# Side-chain preferences of a minibinder against a *Vibrio* tail fiber assembly protein

A tyrosine on a helix of the target, a tail fiber assembly protein from *Vibrio*, offers a binder both an aromatic face and a hydrogen-bonding hydroxyl. The surrounding site includes a second tyrosine, several acidic residues and a proline-rich C-terminal tail.

Target sequence: MKIAYHYDYKTFIYQGECQIHKVAGYDEYILPQFSTWVAKPAFDEEAEQAKYDVKNQKWFVELKLVEVMTYHKLNHESKVFADASLVSDEYTLRKPSNQWDEWIDDAWVTNKSDKYIAEYDQVDNVRRGQYAQVCDPLFAEANIKRLQGFEGDARAIEAQALAARDKIQTENPWPTPPTN

Starting minibinder, 73 residues: SELSPEEQAEIAREATEILRQALLDAVKGTYEAVKAKYKAGEVSRETYREAIARHKRDVAKINRFYDREMAGI

Backbone model:
């Protein structure tokens, strides 16, 4: 009985072992494909791997490659590298906390000014959309009433439009400016 | 009595300038932090040059935004 030690056909990394028995009528052990009779070395299977050198018929132990998620310093795009030692200079292991984070020296720093301006413009866009949907039709109705000579009706509808405008502003407040 | 349209506009201009200055102060703080590290030898000259360029761009963006807001008053 002999032990055959298997390795992956592409990577040569130790894959396991099996017992080999003689076939009836034969006095020889048959080595399976992608295997060796050379015993695997001792290694920490959690942190290390054994790789077989077929030419020199020996194993060597190396650290496992551990995939790492990284983030592009300029555009925040994520990328997986096979190991931390392979990460190129334009990527970092530190995840940005928001879209306005800028990489400065060794850390993400939020551009608070760009963030405020973007949030302000978002609120402004929402308000303008709601004014067009709610307030503009009321002002148009009031104008029709005024042209018809119904001044009191026109003023009542204008008051309704202004109240709706105030509500839109209350429900969509401007962002708080950054403090220093 | 109620504020005139011109008095309302002046209050709006003053508020707009206060906000402009708040954003300018924030971006200056970021720049000054990098400048201090450079003077202490903690960051490279290249990092410091990048901070200068970033600060110039941020100031230009802030001023363009508030010039737009001021024009609407």
């Amino acid at each position: 009985m002999k032990i055959a030690y298997h390795y992956d056909y592409k990577t040569f990394i130790y894959q396991g072992e099996c017992q080999i028995h003689k076939v009836a009528g034969y006095d020889e052990y048959i080595l399976p494909q992608f295997s060796t009779w050379v015993a695997k070395p001792a290694f920490d299977e959690e942190a290390e791997q054994a790789k077989y050198d077929v030419k020199n018929q020996k194993w060597f132990v190396e650290l496992k490659l551990v995939e790492v998620m990284t983030y592009h310093k300029l555009n925040h795009e994520s990328k997986v590298f096979a190991d931390a030692s392979l990460v190129s200079d334009e990527y970092t292991l530190r995840k940005p906390s928001n879209q306005w984070d800028e990489w400065i020296d060794d850390a993400w720093v939020t551009n608070k000014s760009d963030k405020y301006i973007a949030e302000y413009d978002q609120v402004d866009n929402v308000r303008r959309g709601q004014y067009a949907q709610v307030c503009d039709p009321l002002f148009a109705e009031a104008n029709i009433k005024r042209l018809q000579g119904f001044e009191g009706d026109a003023r009542a509808i204008e008051a309704q439009a202004l109240a709706a405008r105030d509500k839109i502003q209350t429900e969509n407040p401007w962002p708080t400016p950054p403090t220093n | 009595s109620e504020l005139s349209p011109e008095e309302q506009a002046e209050i709006a201009r003053e508020a707009t300038e206060i906000l402009r200055q708040a954003l300018l102060d924030a971006v200056k703080g970021t720049y000054e932090a990098v400048k201090a590290k450079y003077k202490a030898g903690e960051v490279s000259r290249e990092t410091y040059r990048e901070a200068i360029a970033r600060h110039k761009r941020d100031v230009a963006k802030i001023n363009r935004f508030y010039d737009r807001e001021m024009a609407g008053i």

All structures were modelled, so every effect on binding is a prediction rather than a measurement. Each variant carried substitutions in the binder and was compared with the design it was made from, the best so far, here called the reference.

## 1. Leu19→Phe and Glu69→Leu

Leu19, in the binder's first helix, lay against target Pro177, while Glu69, in the second, touched target Tyr120 and hydrogen-bonded to it. The binder with both substitutions was a stronger predicted hit than the start and became the reference.

Phe19 still met the proline and Leu69 met the tyrosine without the hydrogen bond, while binder Ala26 lost its packing against target Pro178. Leucine may suit the aromatic ring, but this variant did not separate the two substitutions.

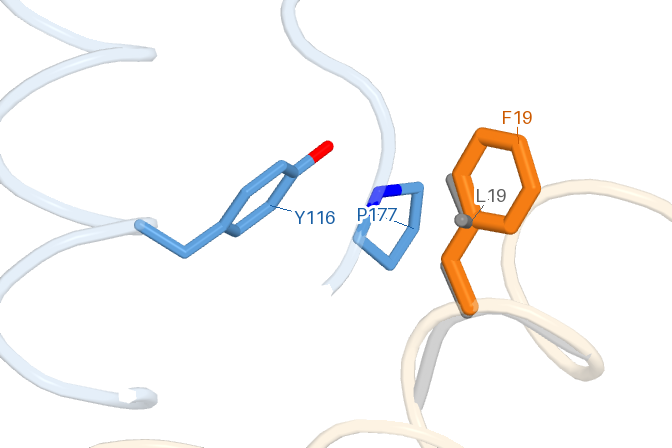
Leu19→Phe beside target Tyr116 and Pro177, with the old side chain gray, the new one orange and target residues blue. The close-ups each come from a single predicted structure, whose polar contacts are dashed; the description keeps to bonds found in a majority of the models.

## 2. Lys37→Thr and Leu69→Val

Lys37, in the first helix, formed a salt bridge with target Asp105, and Leu69 rested on target Tyr120. Together, the substitutions were expected to lower affinity sharply and were not kept.

Thr37 made no lasting contact, whereas Val69 still reached the tyrosine. A new backbone hydrogen bond from binder Ala26 to target Asn180 apparently did not compensate. The lost salt bridge is a plausible cause, although the smaller valine may have contributed.

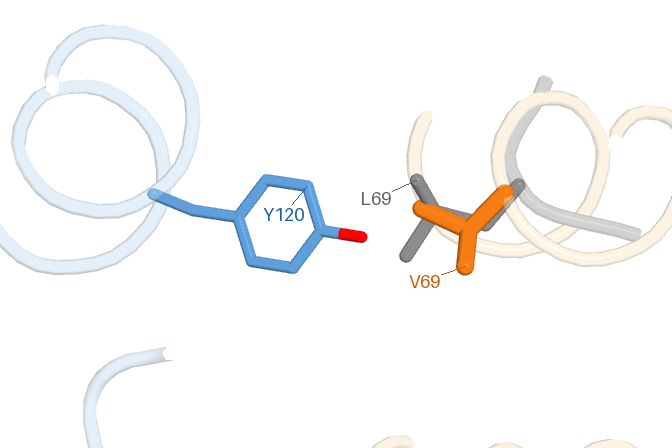
Leu69→Val beside target Tyr120.

## 3. Val43→Lys

Val43, in the loop between the binder's helices, leaned on target Asp105. Given lysine here, binding was predicted to be greatly diminished, and the reference stood.

Lys43 kept that contact and formed salt bridges with target Asp105 and Asp106, so the contacts do not explain the result. Stripping water from the charges may have cost more than pairing them returned.

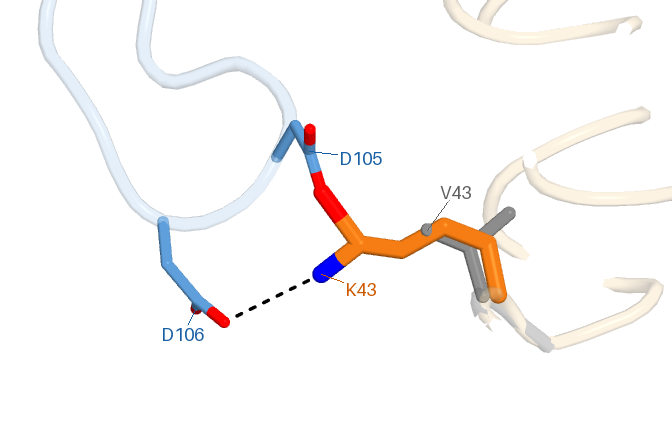
Val43→Lys with target Asp105 and Asp106.

## 4. Arg54→Tyr and Ile62→Met

In the second helix, Arg54 formed a salt bridge with target Glu102 and lay against target Ile104, while Ile62 touched target Ser113. The pair was computed to be highly unfavorable for binding and was dropped.

The variant could not be placed reliably on the target. Removing the charge pair may have mattered, but the methionine's share is unknown.

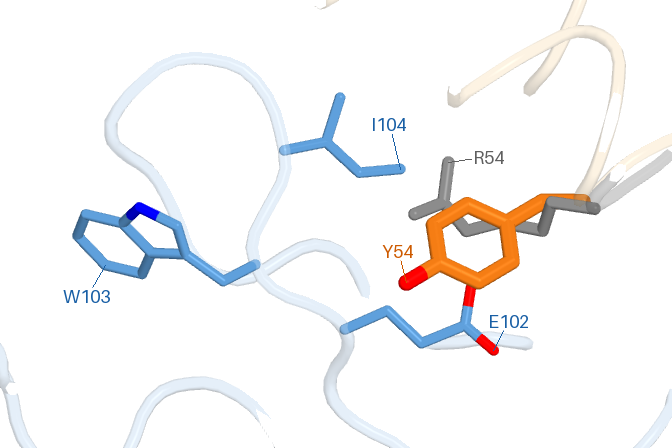
Arg54→Tyr with target Glu102, Trp103 and Ile104.

## 5. Arg49→Glu

Arg49, also in the second helix, had no stable partner on the target. Reversing its charge left the binder's predicted hold about as it was, and the reference was retained.

Glu49 likewise found no partner, which suggests that the position lay outside the working interface.

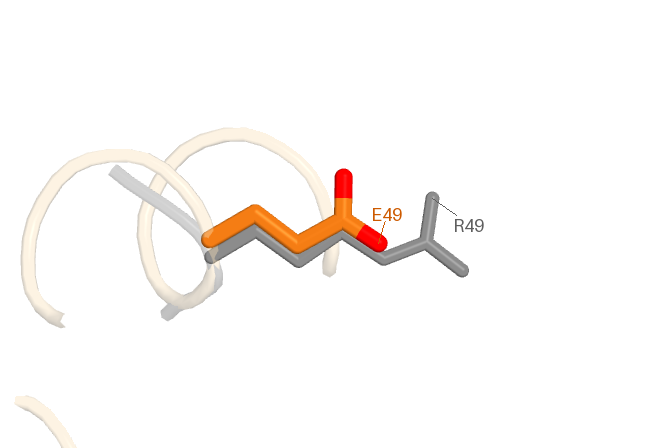
Arg49→Glu, with no target residue near enough to be drawn.

## 6. Thr47→Lys

Thr47, early in the second helix, sat against target Asp105. The binder with lysine here was a weaker predicted hit than the reference and was set aside.

Lys47 made no persistent contact, despite the nearby acid. A short side chain probably fitted this spot better than a long, flexible one.

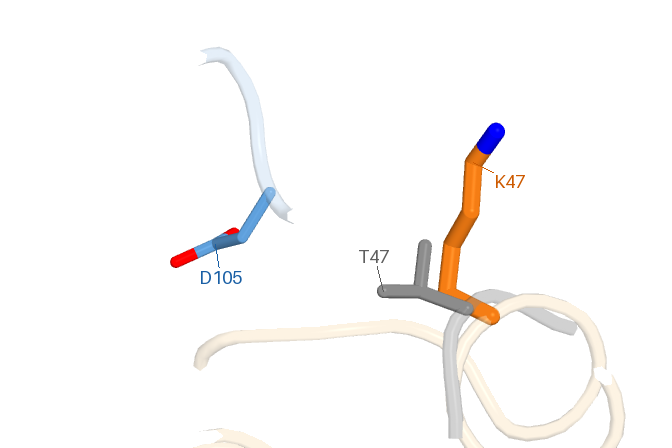
Thr47→Lys beside target Asp105.

## 7. Arg57→His and Leu69→Lys

Arg57, in the second helix, did not engage the target consistently, whereas Leu69 lay on target Tyr120. These substitutions were expected to reduce affinity greatly, and neither was carried forward.

No dependable binding geometry emerged. A charge in place of leucine may have spoiled packing on the ring, though an effect of His57 cannot be excluded.

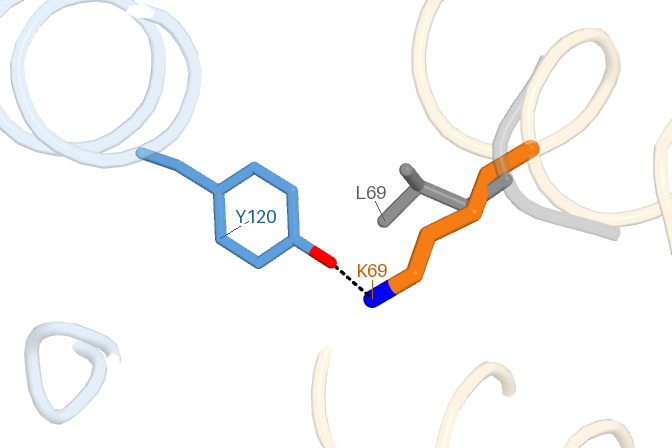
Leu69→Lys beside target Tyr120.

## 8. Phe65→Ala

Phe65, in the second helix, covered Ile117 and Tyr120 of the target helix. With alanine in its place, modelled binding was much diminished, so phenylalanine stayed.

The arrangement of the complex became uncertain. Because this substitution came alone, it suggests that the large hydrophobic ring anchored the binder in a way that a methyl group could not.

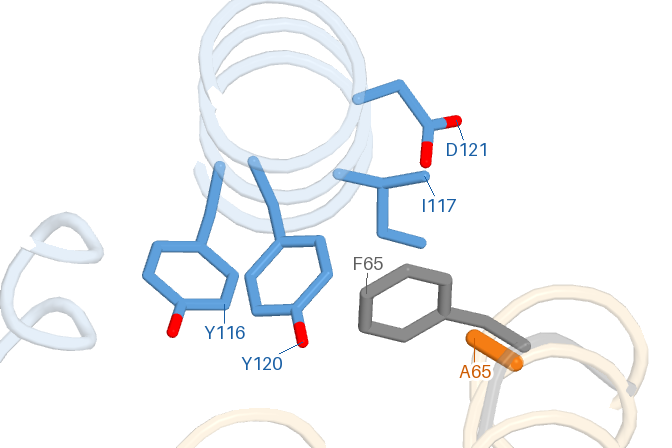
Phe65→Ala, with the variant laid onto the earlier design's pose, near target Tyr116, Ile117, Tyr120 and Asp121.

## 9. Phe19→Tyr

Binder Phe19 rested against target Pro177. Adding a hydroxyl to its ring was predicted to be roughly neutral for binding, and the reference did not change.

Tyr19 met the same proline. The two rings presumably packed alike, with the hydroxyl adding little.

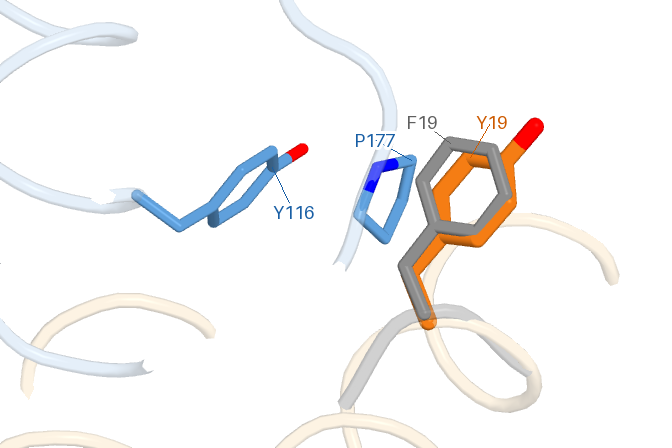
Phe19→Tyr with target Tyr116 and Pro177.

## 10. Leu23→Val

Leu23, in the first helix, touched target Ser113, Tyr116 and Pro178. Valine left the computed hold on the target essentially as it was and was not adopted.

Val23 reached only Pro178, but binder Ala26 now met target Thr179, and binder Arg54 added packing against target Glu102. These adjustments may have offset what the shorter side chain gave up.

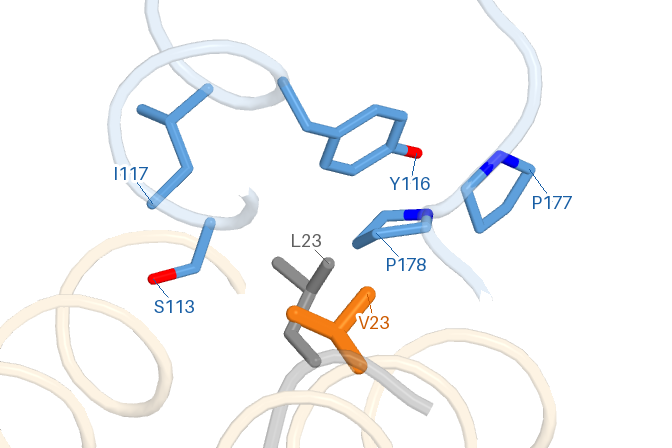
Leu23→Val among target Ser113, Tyr116, Ile117, Pro177 and Pro178.

## 11. Ala22→Leu and Ala26→Arg

Both first-helix alanines only grazed the target's tail, Ala22 at Pro177 and Pro178, and Ala26 at Pro178 and Asn180. The binder with the larger residues was predicted to be a weaker hit, and the reference remained.

Leu22 merely brushed target Asn180, while Arg26 lay against target Lys112. Repulsion between these positive side chains is a likely explanation, although the arginine was not tested alone.

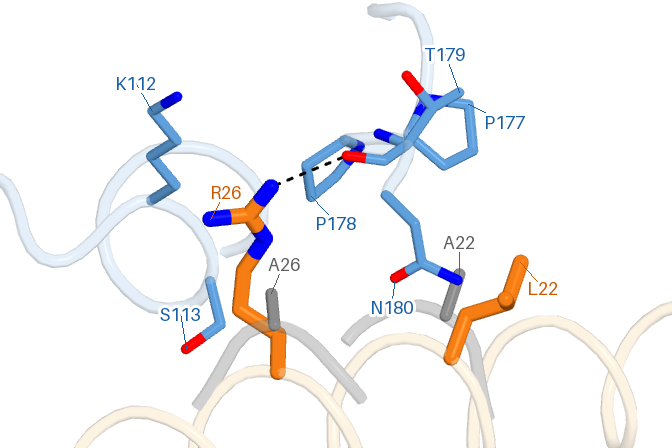
Ala22→Leu and Ala26→Arg with target Lys112, Ser113 and Pro177 through Asn180.

## 12. Arg54→Glu

Binder Arg54 paired with target Glu102 and rested on target Ile104. Glutamate at this position was expected to lower affinity severely and was discarded.

Glu54 hydrogen-bonded to target Asn111, but it lost the isoleucine contact and brought a negative charge close to Glu102. Exchanging attraction for repulsion probably accounted for much of the decline.

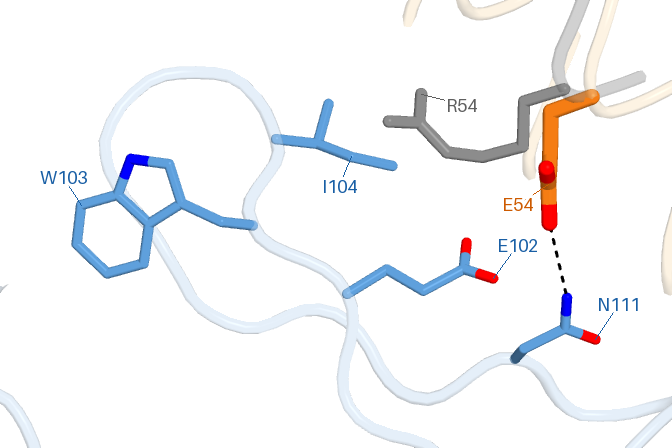
Arg54→Glu with target Glu102, Trp103, Ile104 and Asn111.

## 13. Ala26→Val and Arg54→Lys

Binder Ala26 scarcely reached target Pro178 and Asn180, and Arg54 engaged target Glu102 and Ile104. Given both substitutions, binding was predicted to improve, and this variant became the reference.

Val26 nestled against target Lys112, Pro178 and Thr179. Lys54 preserved the salt bridge and lay against both Glu102 and Ile104. Valine plausibly filled space without adding charge while lysine maintained the attraction, but neither can be credited separately.

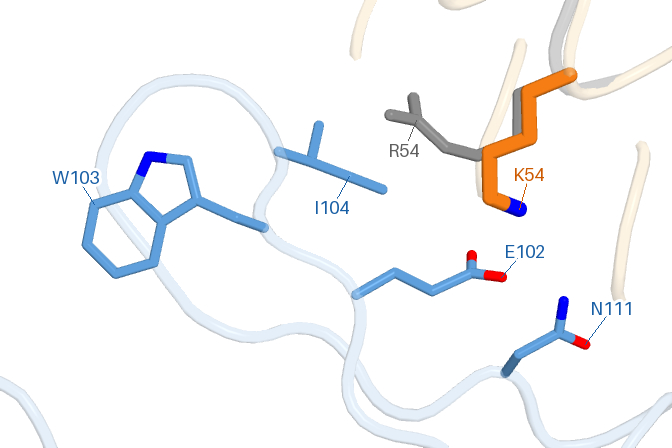
Arg54→Lys with target Glu102, Trp103, Ile104 and Asn111.

## 14. Phe65→Asp and Arg68→Tyr

Phe65 lay across target Ile117 and Tyr120, and Arg68, a turn further along the second helix, formed a salt bridge with target Asp121. The combination was computed to be very unfavorable for binding and was not retained.

The binder adopted a different pose, in which neither new residue kept contact with the target. Aspartate is a poor match for a hydrophobic surface and tyrosine cannot replace a positive charge, so both may have contributed.

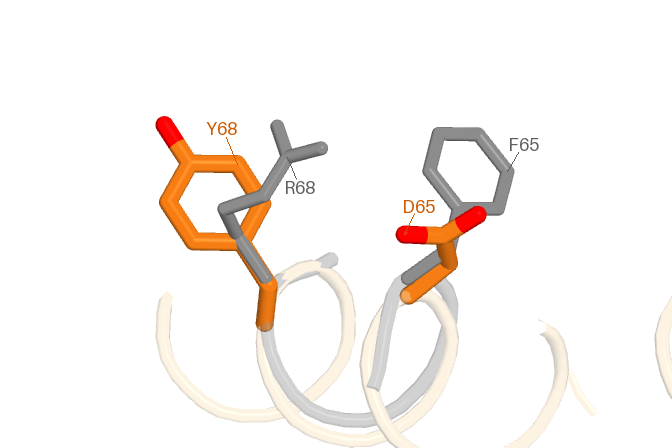
Phe65→Asp and Arg68→Tyr, with the old binder laid onto the new pose and no target residue close enough to be drawn.

## 15. Phe19→Leu

Binder Phe19 touched target Pro177, and this substitution restored the starting residue. It left the predicted hold tighter than that of the reference and was carried forward.

Leu19 reached target Tyr116 as well as Pro177, and binder Phe65 also gained contact with Tyr116. Meanwhile, binder Leu23 parted from target Ile117, and Val26 from target Lys112. The smaller leucine may have allowed closer packing around Tyr116. The result also hints that Glu69→Leu drove the gain in variant 1, although the background had since changed.

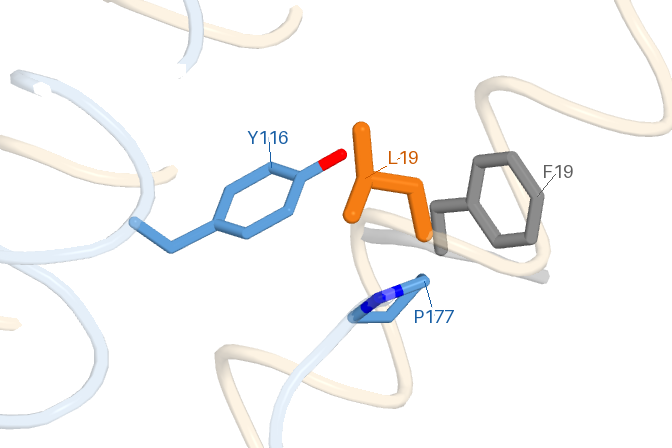
Phe19→Leu with target Tyr116 and Pro177.

## 16. Ala9→Leu and Ala22→Leu

In the first helix, Ala9 had no regular contact with the target, and Ala22 skimmed target Pro177 and Pro178. The binder with both leucines was a comparable predicted hit to the reference and did not replace it.

Leu9 remained unengaged and Leu22 settled on Pro177, while binder Val26 exchanged target Asn180 for Lys112. Extra packing at this edge apparently added little.

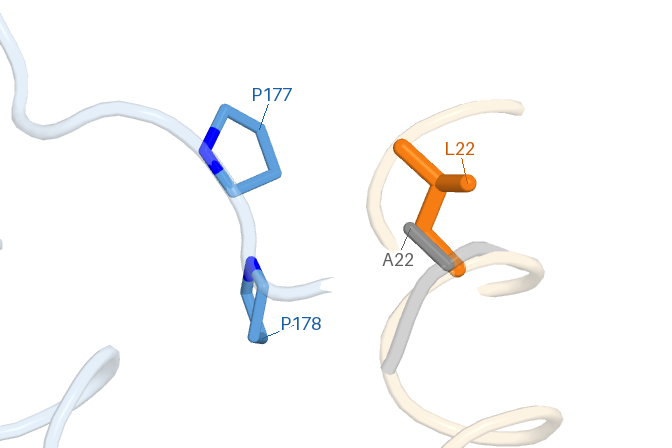
Ala22→Leu beside target Pro177 and Pro178.

## The best design and the target's preferences

Variant 15 was the best overall. It differed from the start by Ala26→Val, Arg54→Lys and Glu69→Leu, and was predicted to bind far better, through a confidently modelled interface.

Final sequence: SELSPEEQAEIAREATEILRQALLDVVKGTYEAVKAKYKAGEVSRETYREAIAKHKRDVAKINRFYDRLMAGI

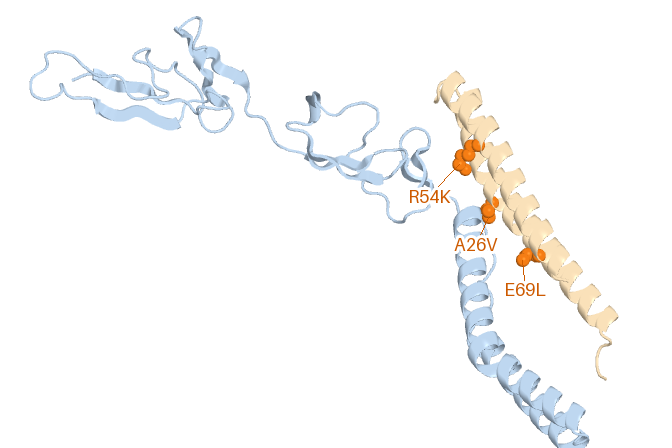
The final complex, with the target pale blue, the binder pale orange and the side chains that differ from the start as orange spheres.

The predictions favored hydrophobic side chains against the target's helix and tail. Binder Phe65, lying on target Tyr116, Ile117 and Tyr120, was the clearest anchor, with Leu69 beside it on Tyr120. Near the target's prolines, the preferred design had leucine rather than an aromatic ring at binder position 19 and a compact, uncharged valine at 26. Position 23 accepted leucine or valine, while added bulk at 9 and 22 brought no evident benefit.

Around this core, the predictions favored positive charge at particular binder positions. The best design paired Lys54 with target Glu102, Lys37 with target Asp105 and Arg68 with target Asp121, though only position 54 was varied alone. Binder Lys61 also paired with target Asp114 but was never changed.

The models argued against alanine at binder position 65, an acid at 54 and lysine at 43 or 47, even with target acids nearby. On the weaker evidence of paired substitutions, they also disfavored arginine at 26, aspartate at 65, valine or lysine at 69, and the removal of existing salt bridges.